The target was an MBL fold metallo-hydrolase from Actinomycetes.

Target sequence: MSSTPGPPRDIGPFRITAVPAVDGLGNPQLNWVVDAEGQRVFHGGDTMFHGYWWLIARRFSPFDAALLPANGAVVEAPHLQPPSPLPAALDPRQAAAAAEILDARYAVPIHYEPKQPDKIAGYVEVHDPEDVLRTYAGRRAHMLTVGKWLDLTS

Starting minibinder: GPDDDDLEYTLIPPTSDGRVKIQRADPEILAAAIASAPAPDPSFDYALVFDPDDGILLIGPHRKRPR

Structure prediction before any mutation:
């Protein structure tokens, strides 16, 4: 996995660049920078917090929106022994920090349950992720309901 | 819920009227596009699919992952 951005690719009205990411469960992962009509979006997939944010920001900031995991899941599974107590995906405070580094106008949480997560053995998510994101990201925090649109062109 | 379609797909639509909008996925809108995506590189968890009919870029996981 390269630690540098890949070459941009055009598809329809979009220009897409792959950037480094770190999957907390060890699978290779990329994140994505999407440019369209002078607007720029970062898609954080299910990345954990890493050291590439400043390099990404140097190349691409500012962003109009960053779509960032916010569930902070701590995972225990048979192939992940001994288990790590640390988040395998961004928690909402980490998402706020990433959004600030990327200089994103909107920090839009993805990959989370809005209220109380369901209990699943070996899988623990943070509580109240929207409140935590609002606390640390302030005006950047934008909770976007599934199926609703956020217009970046305002 | 935990039993279906709680996967988060992100849609970045085309610039209609010079406007750029994003949506967190509507699973029914995305299902056919994701199902028809080319076989993904198995080393990556996310796929990008462009729907030329609607001019929509879709970004989402291309295999079921644990909750």
């Amino acid at each position: 996995m390269s630690s540098t951005p890949g070459p941009p690719r055009d598809i329809g009205p979009f220009r897409i660049t792959a950037v480094p990411a770190v999957d907390g469960l060890g699978n290779p992962q990329l994140n994505w920078v999407v440019d369209a009509e002078g607007q720029r979006v970062f898609h954080g997939g299910d990345t954990m917090f890493h050291g590439y944010w400043w390099l990404i920001a140097r190349r691409f900031s500012p962003f109009d929106a960053a779509l960032l995991p916010a569930n902070g899941a701590v995972v225990e599974a048979p192939h992940l022994q001994p288990p790590s107590p640390l988040p395998a995906a961004l928690d909402p405070r980490q998402a706020a920090a990433a959004a600030e580094i990327l200089d994103a106008r909107y920090a839009v949480p993805i990959h989370y349950e809005p209220k109380q997560p369901d209990k699943i053995a070996g899988y623990v998510e943070v509580h109240d992720p929207e409140d935590v994101l609002r606390t640390y990201a302030g005006r950047r925090a934008h909770m976007l309901t599934v199926g609703k649109w956020l217009d970046l062109t305002s | 819920g935990p039993d279906d379609d709680d996967l988060e797909y992100t849609l970045i639509p085309p610039t209609s009227d010079g406007r750029v909008k994003i949506q967190r996925a509507d699973p029914e809108i995305l299902a056919a596009a994701i199902a028809s995506a080319p076989a993904p590189d198995p080393s990556f968890d996310y796929a990008l699919v462009f729907d030329p009919d609607d001019g929509i870029l879709l970004i989402g996981p291309h295999r079921k992952r644990p909750r």

All structures and binding changes described here were computed predictions, not measurements.

## Round 1: p.Asp54Gly

Binder Asp54, in strand 4, had no lasting contact with the target. If tested, p.Asp54Gly was expected to come out far behind the starting design. The variant could not be placed reliably on the target, so contacts offered no explanation.

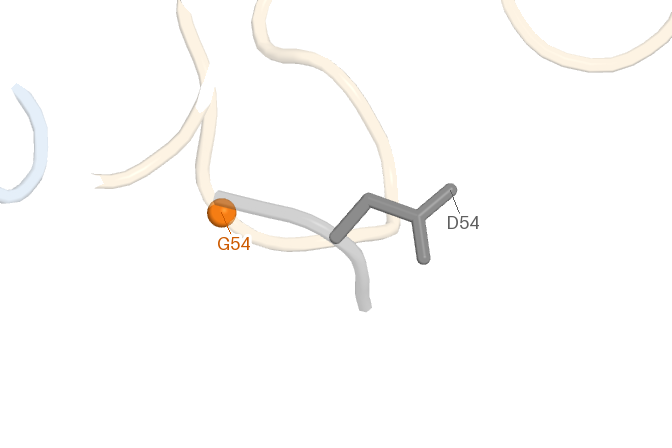
The p.Asp54Gly site, with the old residue gray and the new orange; target residues, blue in close-ups, are too distant to appear. Each close-up shows one of several predicted models, with close polar atoms joined by dashes; the discussion ignores those that don't recur across predictions.

## Round 2: p.Arg19Leu

Binder Arg19, in strand 2, formed a salt bridge with target Asp151. Introducing p.Arg19Leu was predicted to lower binding sharply. No dependable pose emerged, perhaps because leucine could not supply arginine's polar interactions.

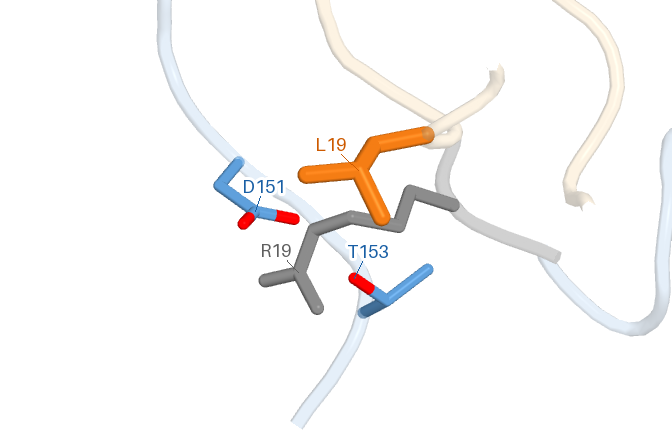
The p.Arg19Leu replacement beside target Asp151 and Thr153.

## Round 3: p.Arg65Pro

The binder's loop residue Arg65 made no persistent target contact. Basically, p.Arg65Pro left modelled binding about where it was, and it was not kept. Proline did not engage the target either, which probably explained the tolerance.

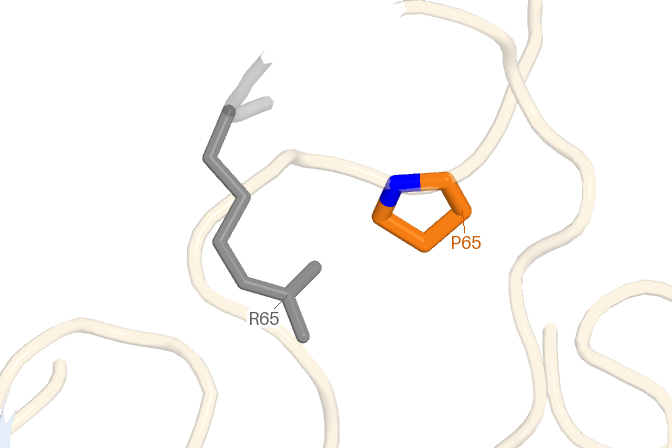
The p.Arg65Pro site, with no target residue nearby.

## Round 4: p.Pro13Ala

Binder Pro13, in strand 1, rested against target Trp149. Compared with the starting design, p.Pro13Ala was predicted to enhance affinity greatly, and it was carried forward. Alanine kept that contact while the binder shifted, its Pro14 meeting target Glu37 and its Val20 backbone hydrogen-bonding to target Gln39. Removing proline's backbone constraint may have let the strand settle better.

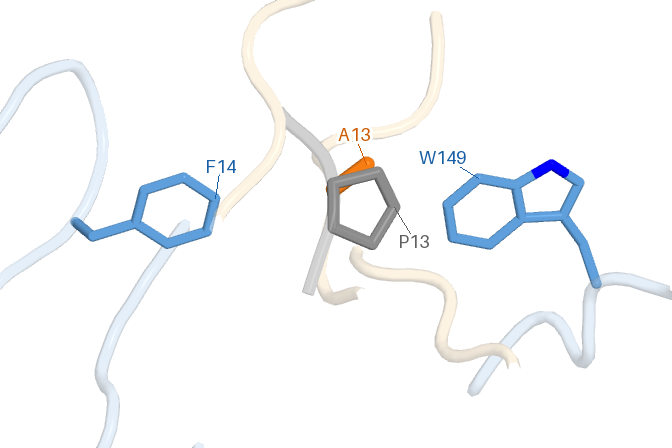
The p.Pro13Ala replacement with target Phe14 and Trp149.

## Round 5: p.Arg19Leu and p.Leu57Val

Binder Arg19 now touched target Thr153, while binder Leu57, in strand 4, met target Phe14, Ile16 and Val34. The paired replacements strongly reduced predicted affinity and were dropped. Leu19 touched target Gln39 and Thr153, and the shorter Val57 no longer reached Val34. Either could have contributed, although p.Arg19Leu had already fared badly alone.

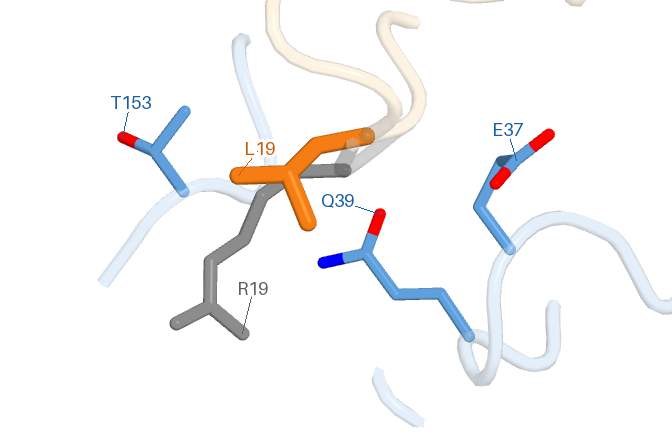
The p.Arg19Leu replacement with target Glu37, Gln39 and Thr153.

## Round 6: p.Gln23Arg and p.Asp45Phe

Binder Gln23, in strand 2, hydrogen-bonded to the target's Gly147 backbone and touched Lys148 and Trp149; binder Asp45, in strand 3, lay near the like-charged target Asp23. Computed binding by the variant trailed far behind that of the best design so far. Arg23 preserved glutamine's contacts, and Phe45 only grazed target Asp46. Binder Glu8 lost its hydrogen bond to target His111, but the cause of the decline remained unclear.

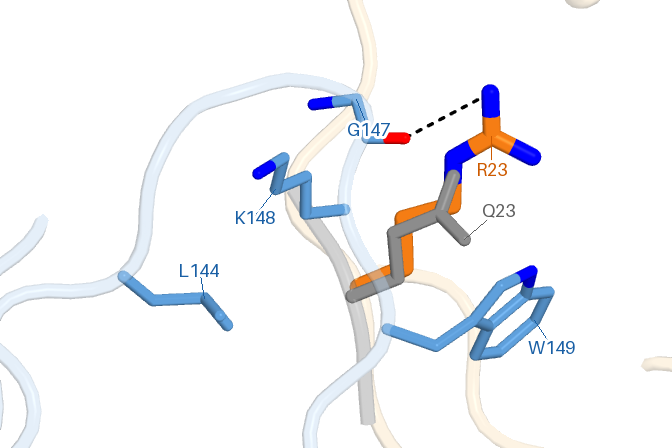
The p.Gln23Arg replacement with target Leu144, Gly147, Lys148 and Trp149.

## Round 7: p.Tyr46Pro and p.Pro66Phe

Binder Tyr46, in strand 3, contacted target His43, Gly45 and Asp46; the binder's loop residue Pro66 touched target Tyr123. If tested, the pair was expected to finish about level with the best design so far, and it was not kept. Pro46 disengaged, whereas Phe66 reached a broad target patch including Leu25, Val75 and Tyr123. A loss and a gain may have cancelled.

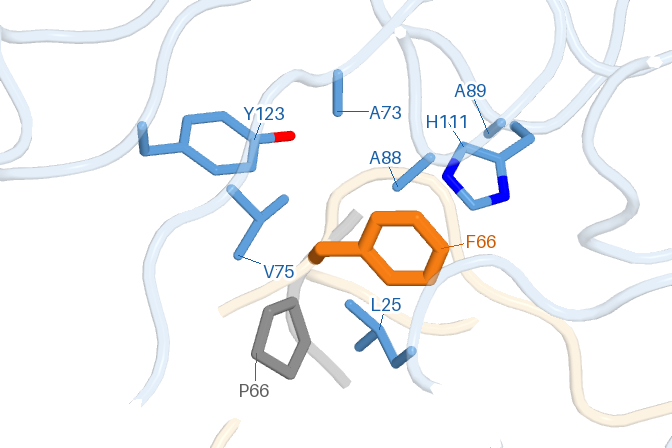
The p.Pro66Phe replacement among target residues including Leu25, Val75, His111 and Tyr123.

## Round 8: p.Gly60Pro

Binder Gly60 sat in a loop without a regular target partner. Introducing p.Gly60Pro was predicted to lower binding. Proline brushed target Trp32, while binder Gln23 lost its hydrogen bond to target Gly147. A stiffer loop may have disturbed contacts elsewhere.

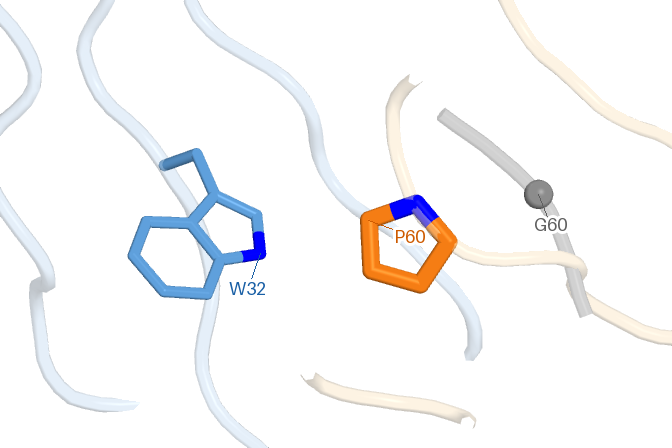
The p.Gly60Pro replacement near target Trp32.

## Round 9: p.Pro14Arg and p.Asp54Gly

Binder Pro14, in strand 1, touched target Pro13 and Glu37; binder Asp54 still lacked a partner. Together, the replacements pushed modelled binding upward, and both were carried forward. In a shifted pose, Arg14 formed a salt bridge with target Glu37 and also reached Phe14, while Gly54 skimmed target Trp32. The charge pairing was a plausible contributor, but neither replacement was tried alone in this background.

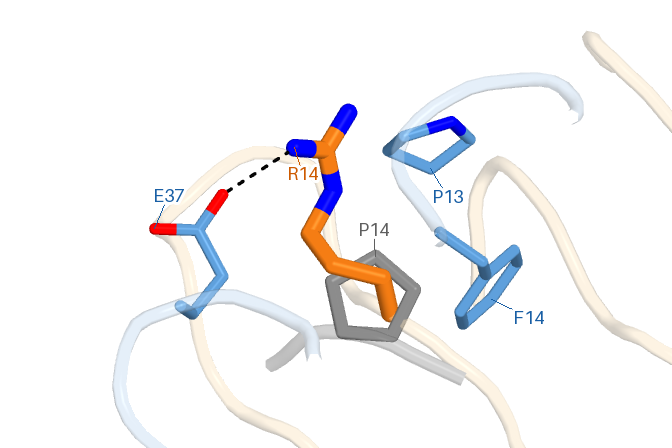
The p.Pro14Arg replacement with target Pro13, Phe14 and Glu37.

## Round 10: p.Lys21Phe

Binder Lys21, in strand 2, lay against target Trp149 and Asp151. Compared with the best design so far, p.Lys21Phe was predicted to roughly preserve affinity, and it was not adopted. Phenylalanine kept both contacts and added target Leu150, suggesting that positive charge was dispensable here.

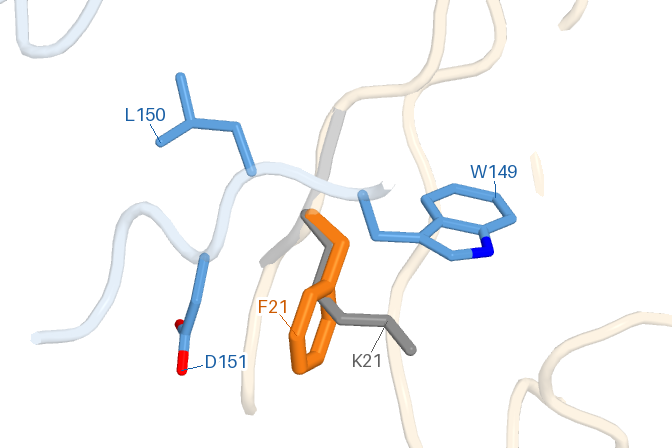
The p.Lys21Phe replacement with target Trp149, Leu150 and Asp151.

## Round 11: p.Arg24Ala and p.Ser43Ala

Binder Arg24, in strand 2, touched target Ile110, Leu144 and Val146 and hydrogen-bonded to the Leu144 and Gly147 backbones; the binder's loop residue Ser43 met target Trp149. The replacements were about neutral for predicted affinity and were not kept. Ala43 scarcely reached Trp149. Ala24 retained packing with Leu144 and Val146 and the backbone bond to Gly147, which may have mattered more than the long side chain.

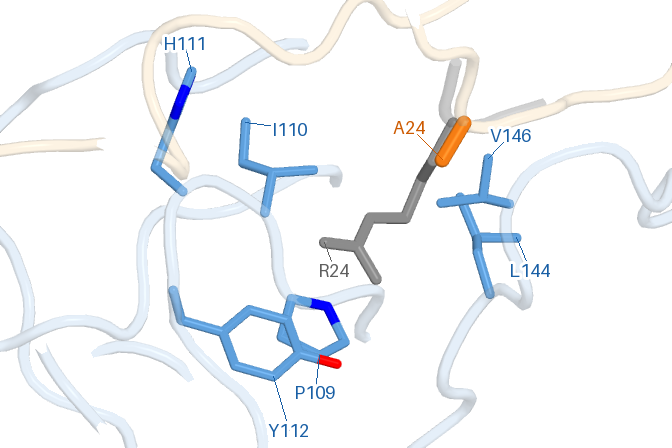
The p.Arg24Ala replacement near target Ile110, Leu144 and Val146.

## Round 12: p.Tyr46Pro

Binder Tyr46 now leaned on target Pro13 and Phe14. Predicted binding by the p.Tyr46Pro variant trailed that of the best design so far. The binder moved, placing Pro46 against target Ile16 and Trp32. Proline lacks a backbone amide hydrogen and may have distorted strand 3, this time without binder Phe66 to compensate.

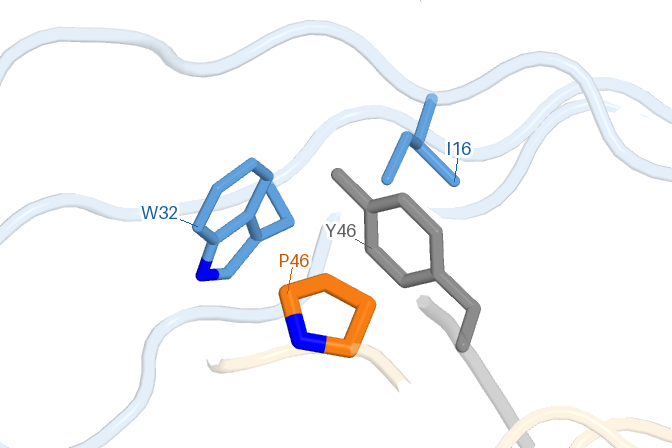
The p.Tyr46Pro replacement with target Ile16 and Trp32.

## Round 13: p.Arg24Phe and p.Ile56Thr

Binder Arg24 still engaged target Ile110, Leu144, Val146 and Gly147; binder Ile56, in strand 4, touched target Trp32. If tested, the pair was expected to fall behind the best design so far. Phe24 added target Val108 but lost the hydrogen bond to Leu144, and Thr56 let go of Trp32. Since round 11 tolerated losing that bond, lost hydrophobic packing at binder position 56 was a plausible, unproven cause.

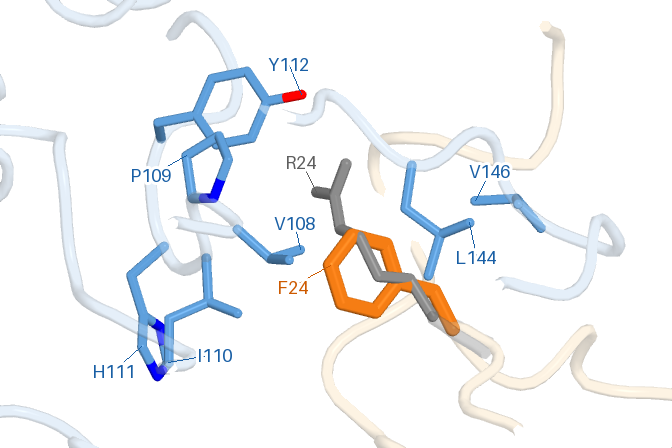
The p.Arg24Phe replacement near target Val108, Ile110, Leu144 and Val146.

## Round 14: p.Glu8Ile

The binder's loop residue Glu8 touched target Ile110 and His111, hydrogen-bonding to the latter's backbone. Introducing p.Glu8Ile left computed binding essentially intact, and it was not retained. Isoleucine merely grazed target Val146, suggesting that glutamate's contacts contributed little overall.

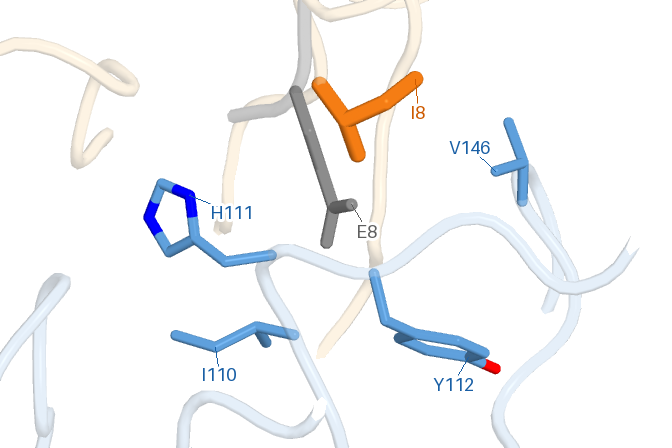
The p.Glu8Ile replacement with target Ile110, His111, Tyr112 and Val146.

## Round 15: p.Phe44Met and p.Leu48His

The binder's loop residue Phe44 met target Trp149; binder Leu48, in strand 3, nestled against target Ile11, Phe14 and Val34. Together, the replacements pushed predicted binding downward. The pose changed, Met44 disengaged, and His48 lost Val34. Polar histidine may have suited this hydrophobic patch poorly, though losing the aromatic contact could also have mattered.

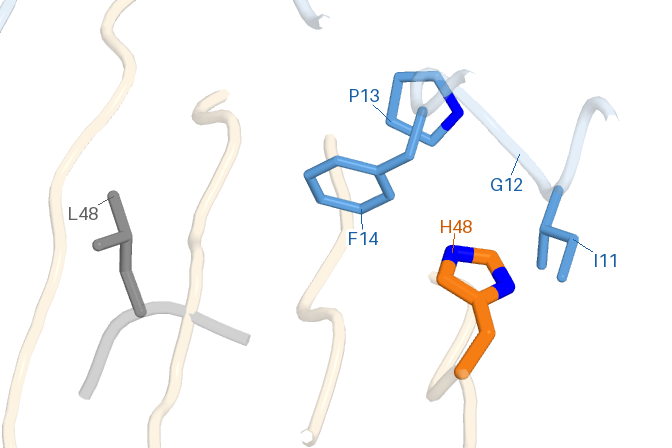
The p.Leu48His replacement with target Ile11, Gly12, Pro13 and Phe14.

## Round 16: p.Leu48Arg

Binder Leu48, against target Ile11, Phe14 and Val34, was next replaced alone. Compared with the best design so far, p.Leu48Arg was predicted to reduce affinity. The binder shifted, leaving arginine in only glancing contact with Ile11, probably because burying a charge among nonpolar side chains is costly.

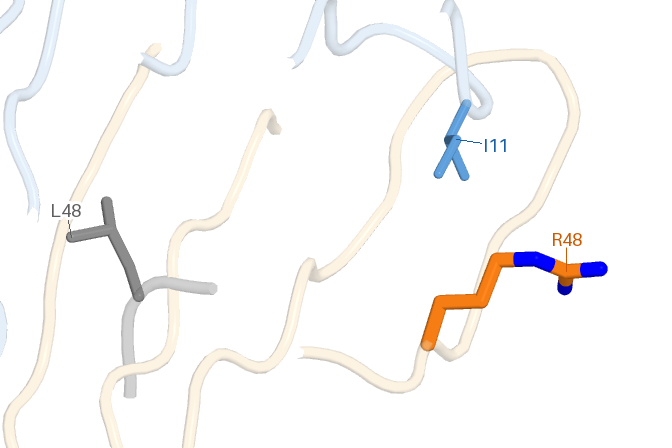
The p.Leu48Arg replacement near target Ile11.

## Round 17: p.Leu11Lys

Binder Leu11, in strand 1, rested on target Trp149. The p.Leu11Lys replacement greatly reduced modelled affinity. Lysine still reached Trp149, but the pose moved, and binder Glu8 lost its packing against target His111. Leucine's branched, nonpolar side chain likely suited the indole ring better.

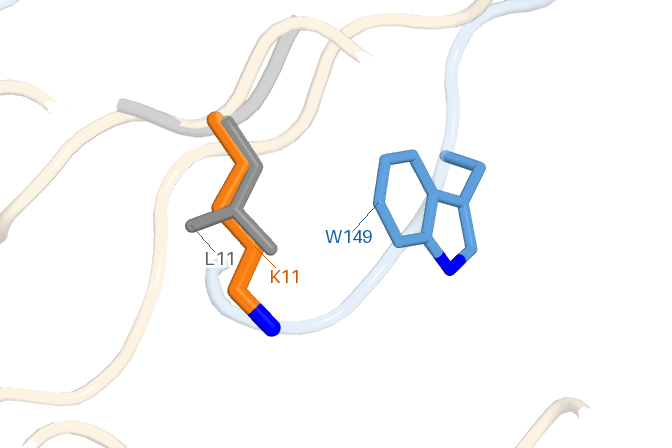
The p.Leu11Lys replacement beside target Trp149.

## Round 18: p.Pro38Arg and p.Tyr46Lys

Binder Pro38, in the helix, had no stable target contact; binder Tyr46 touched target Pro13 and Phe14. Predicted binding by the variant surpassed that of the best design so far, and both replacements were kept. Arg38 found no partner, Lys46 retained only Pro13, and binder Ile29 newly met target Gly147. The helix may have adjusted, but the contacts did not clearly explain the gain or single out either replacement.

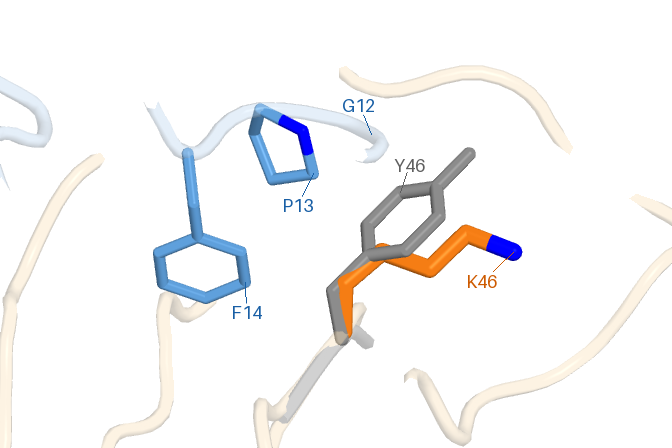
The p.Tyr46Lys replacement with target Gly12, Pro13 and Phe14.

## Round 19: p.Ile34Leu and p.Phe50Asp

Binder Ile34, in the helix, lacked a consistent target partner; binder Phe50, in strand 3, pressed against target Trp32, Val34 and His43. If tested, the pair was expected to come out behind the best design so far. Neither new residue engaged the target in the shifted pose. Trading an aromatic ring for a charge on a largely hydrophobic surface seemed the likelier cause, although it was not isolated.

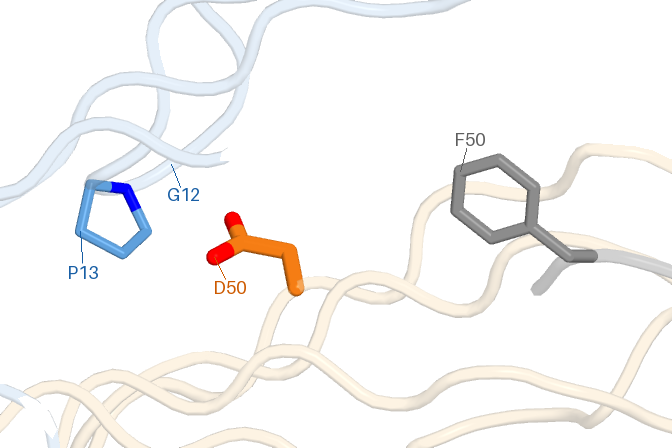
The p.Phe50Asp replacement with target Gly12 and Pro13.

## The resulting design

The best design overall carried p.Pro13Ala, p.Pro14Arg, p.Pro38Arg, p.Tyr46Lys and p.Asp54Gly. It was predicted to bind far better than the start, with a confidently modelled interface.

Final sequence: GPDDDDLEYTLIARTSDGRVKIQRADPEILAAAIASARAPDPSFDKALVFDPDGGILLIGPHRKRPR

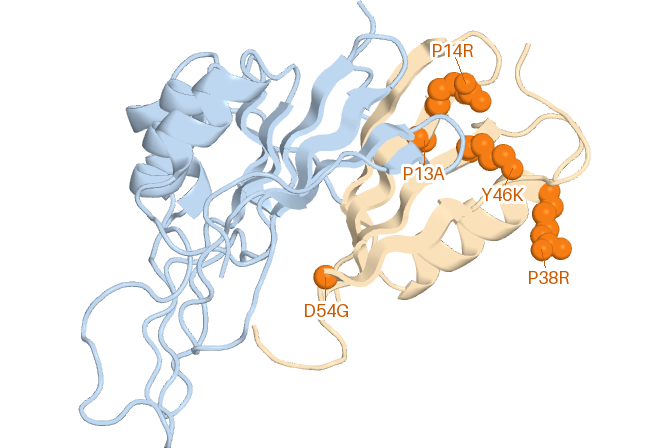
The final complex, with the target pale blue, the binder pale orange and side chains that differ from the start as orange spheres.

## What the predictions favored

The favored binder paired the backbone of its strand 2 residues Val20, Ile22 and Arg24 with target Leu152, Leu150 and Gly147. Beside target Trp149, the predictions preferred nonpolar leucine at binder position 11 and alanine over proline at 13. They also favored leucine at binder position 48 against target Ile11, Phe14 and Val34. Paired replacements gave less certain support for hydrophobic side chains at binder positions 50 and 56 near target Trp32, and for arginine at 14 opposite target Glu37.

Binder positions 8, 21 and 65 tolerated the replacements tried. The predictions argued against positive charges at binder positions 11 and 48, leucine in place of Arg19, proline at 60 or on its own at 46, and probably aspartate at 50.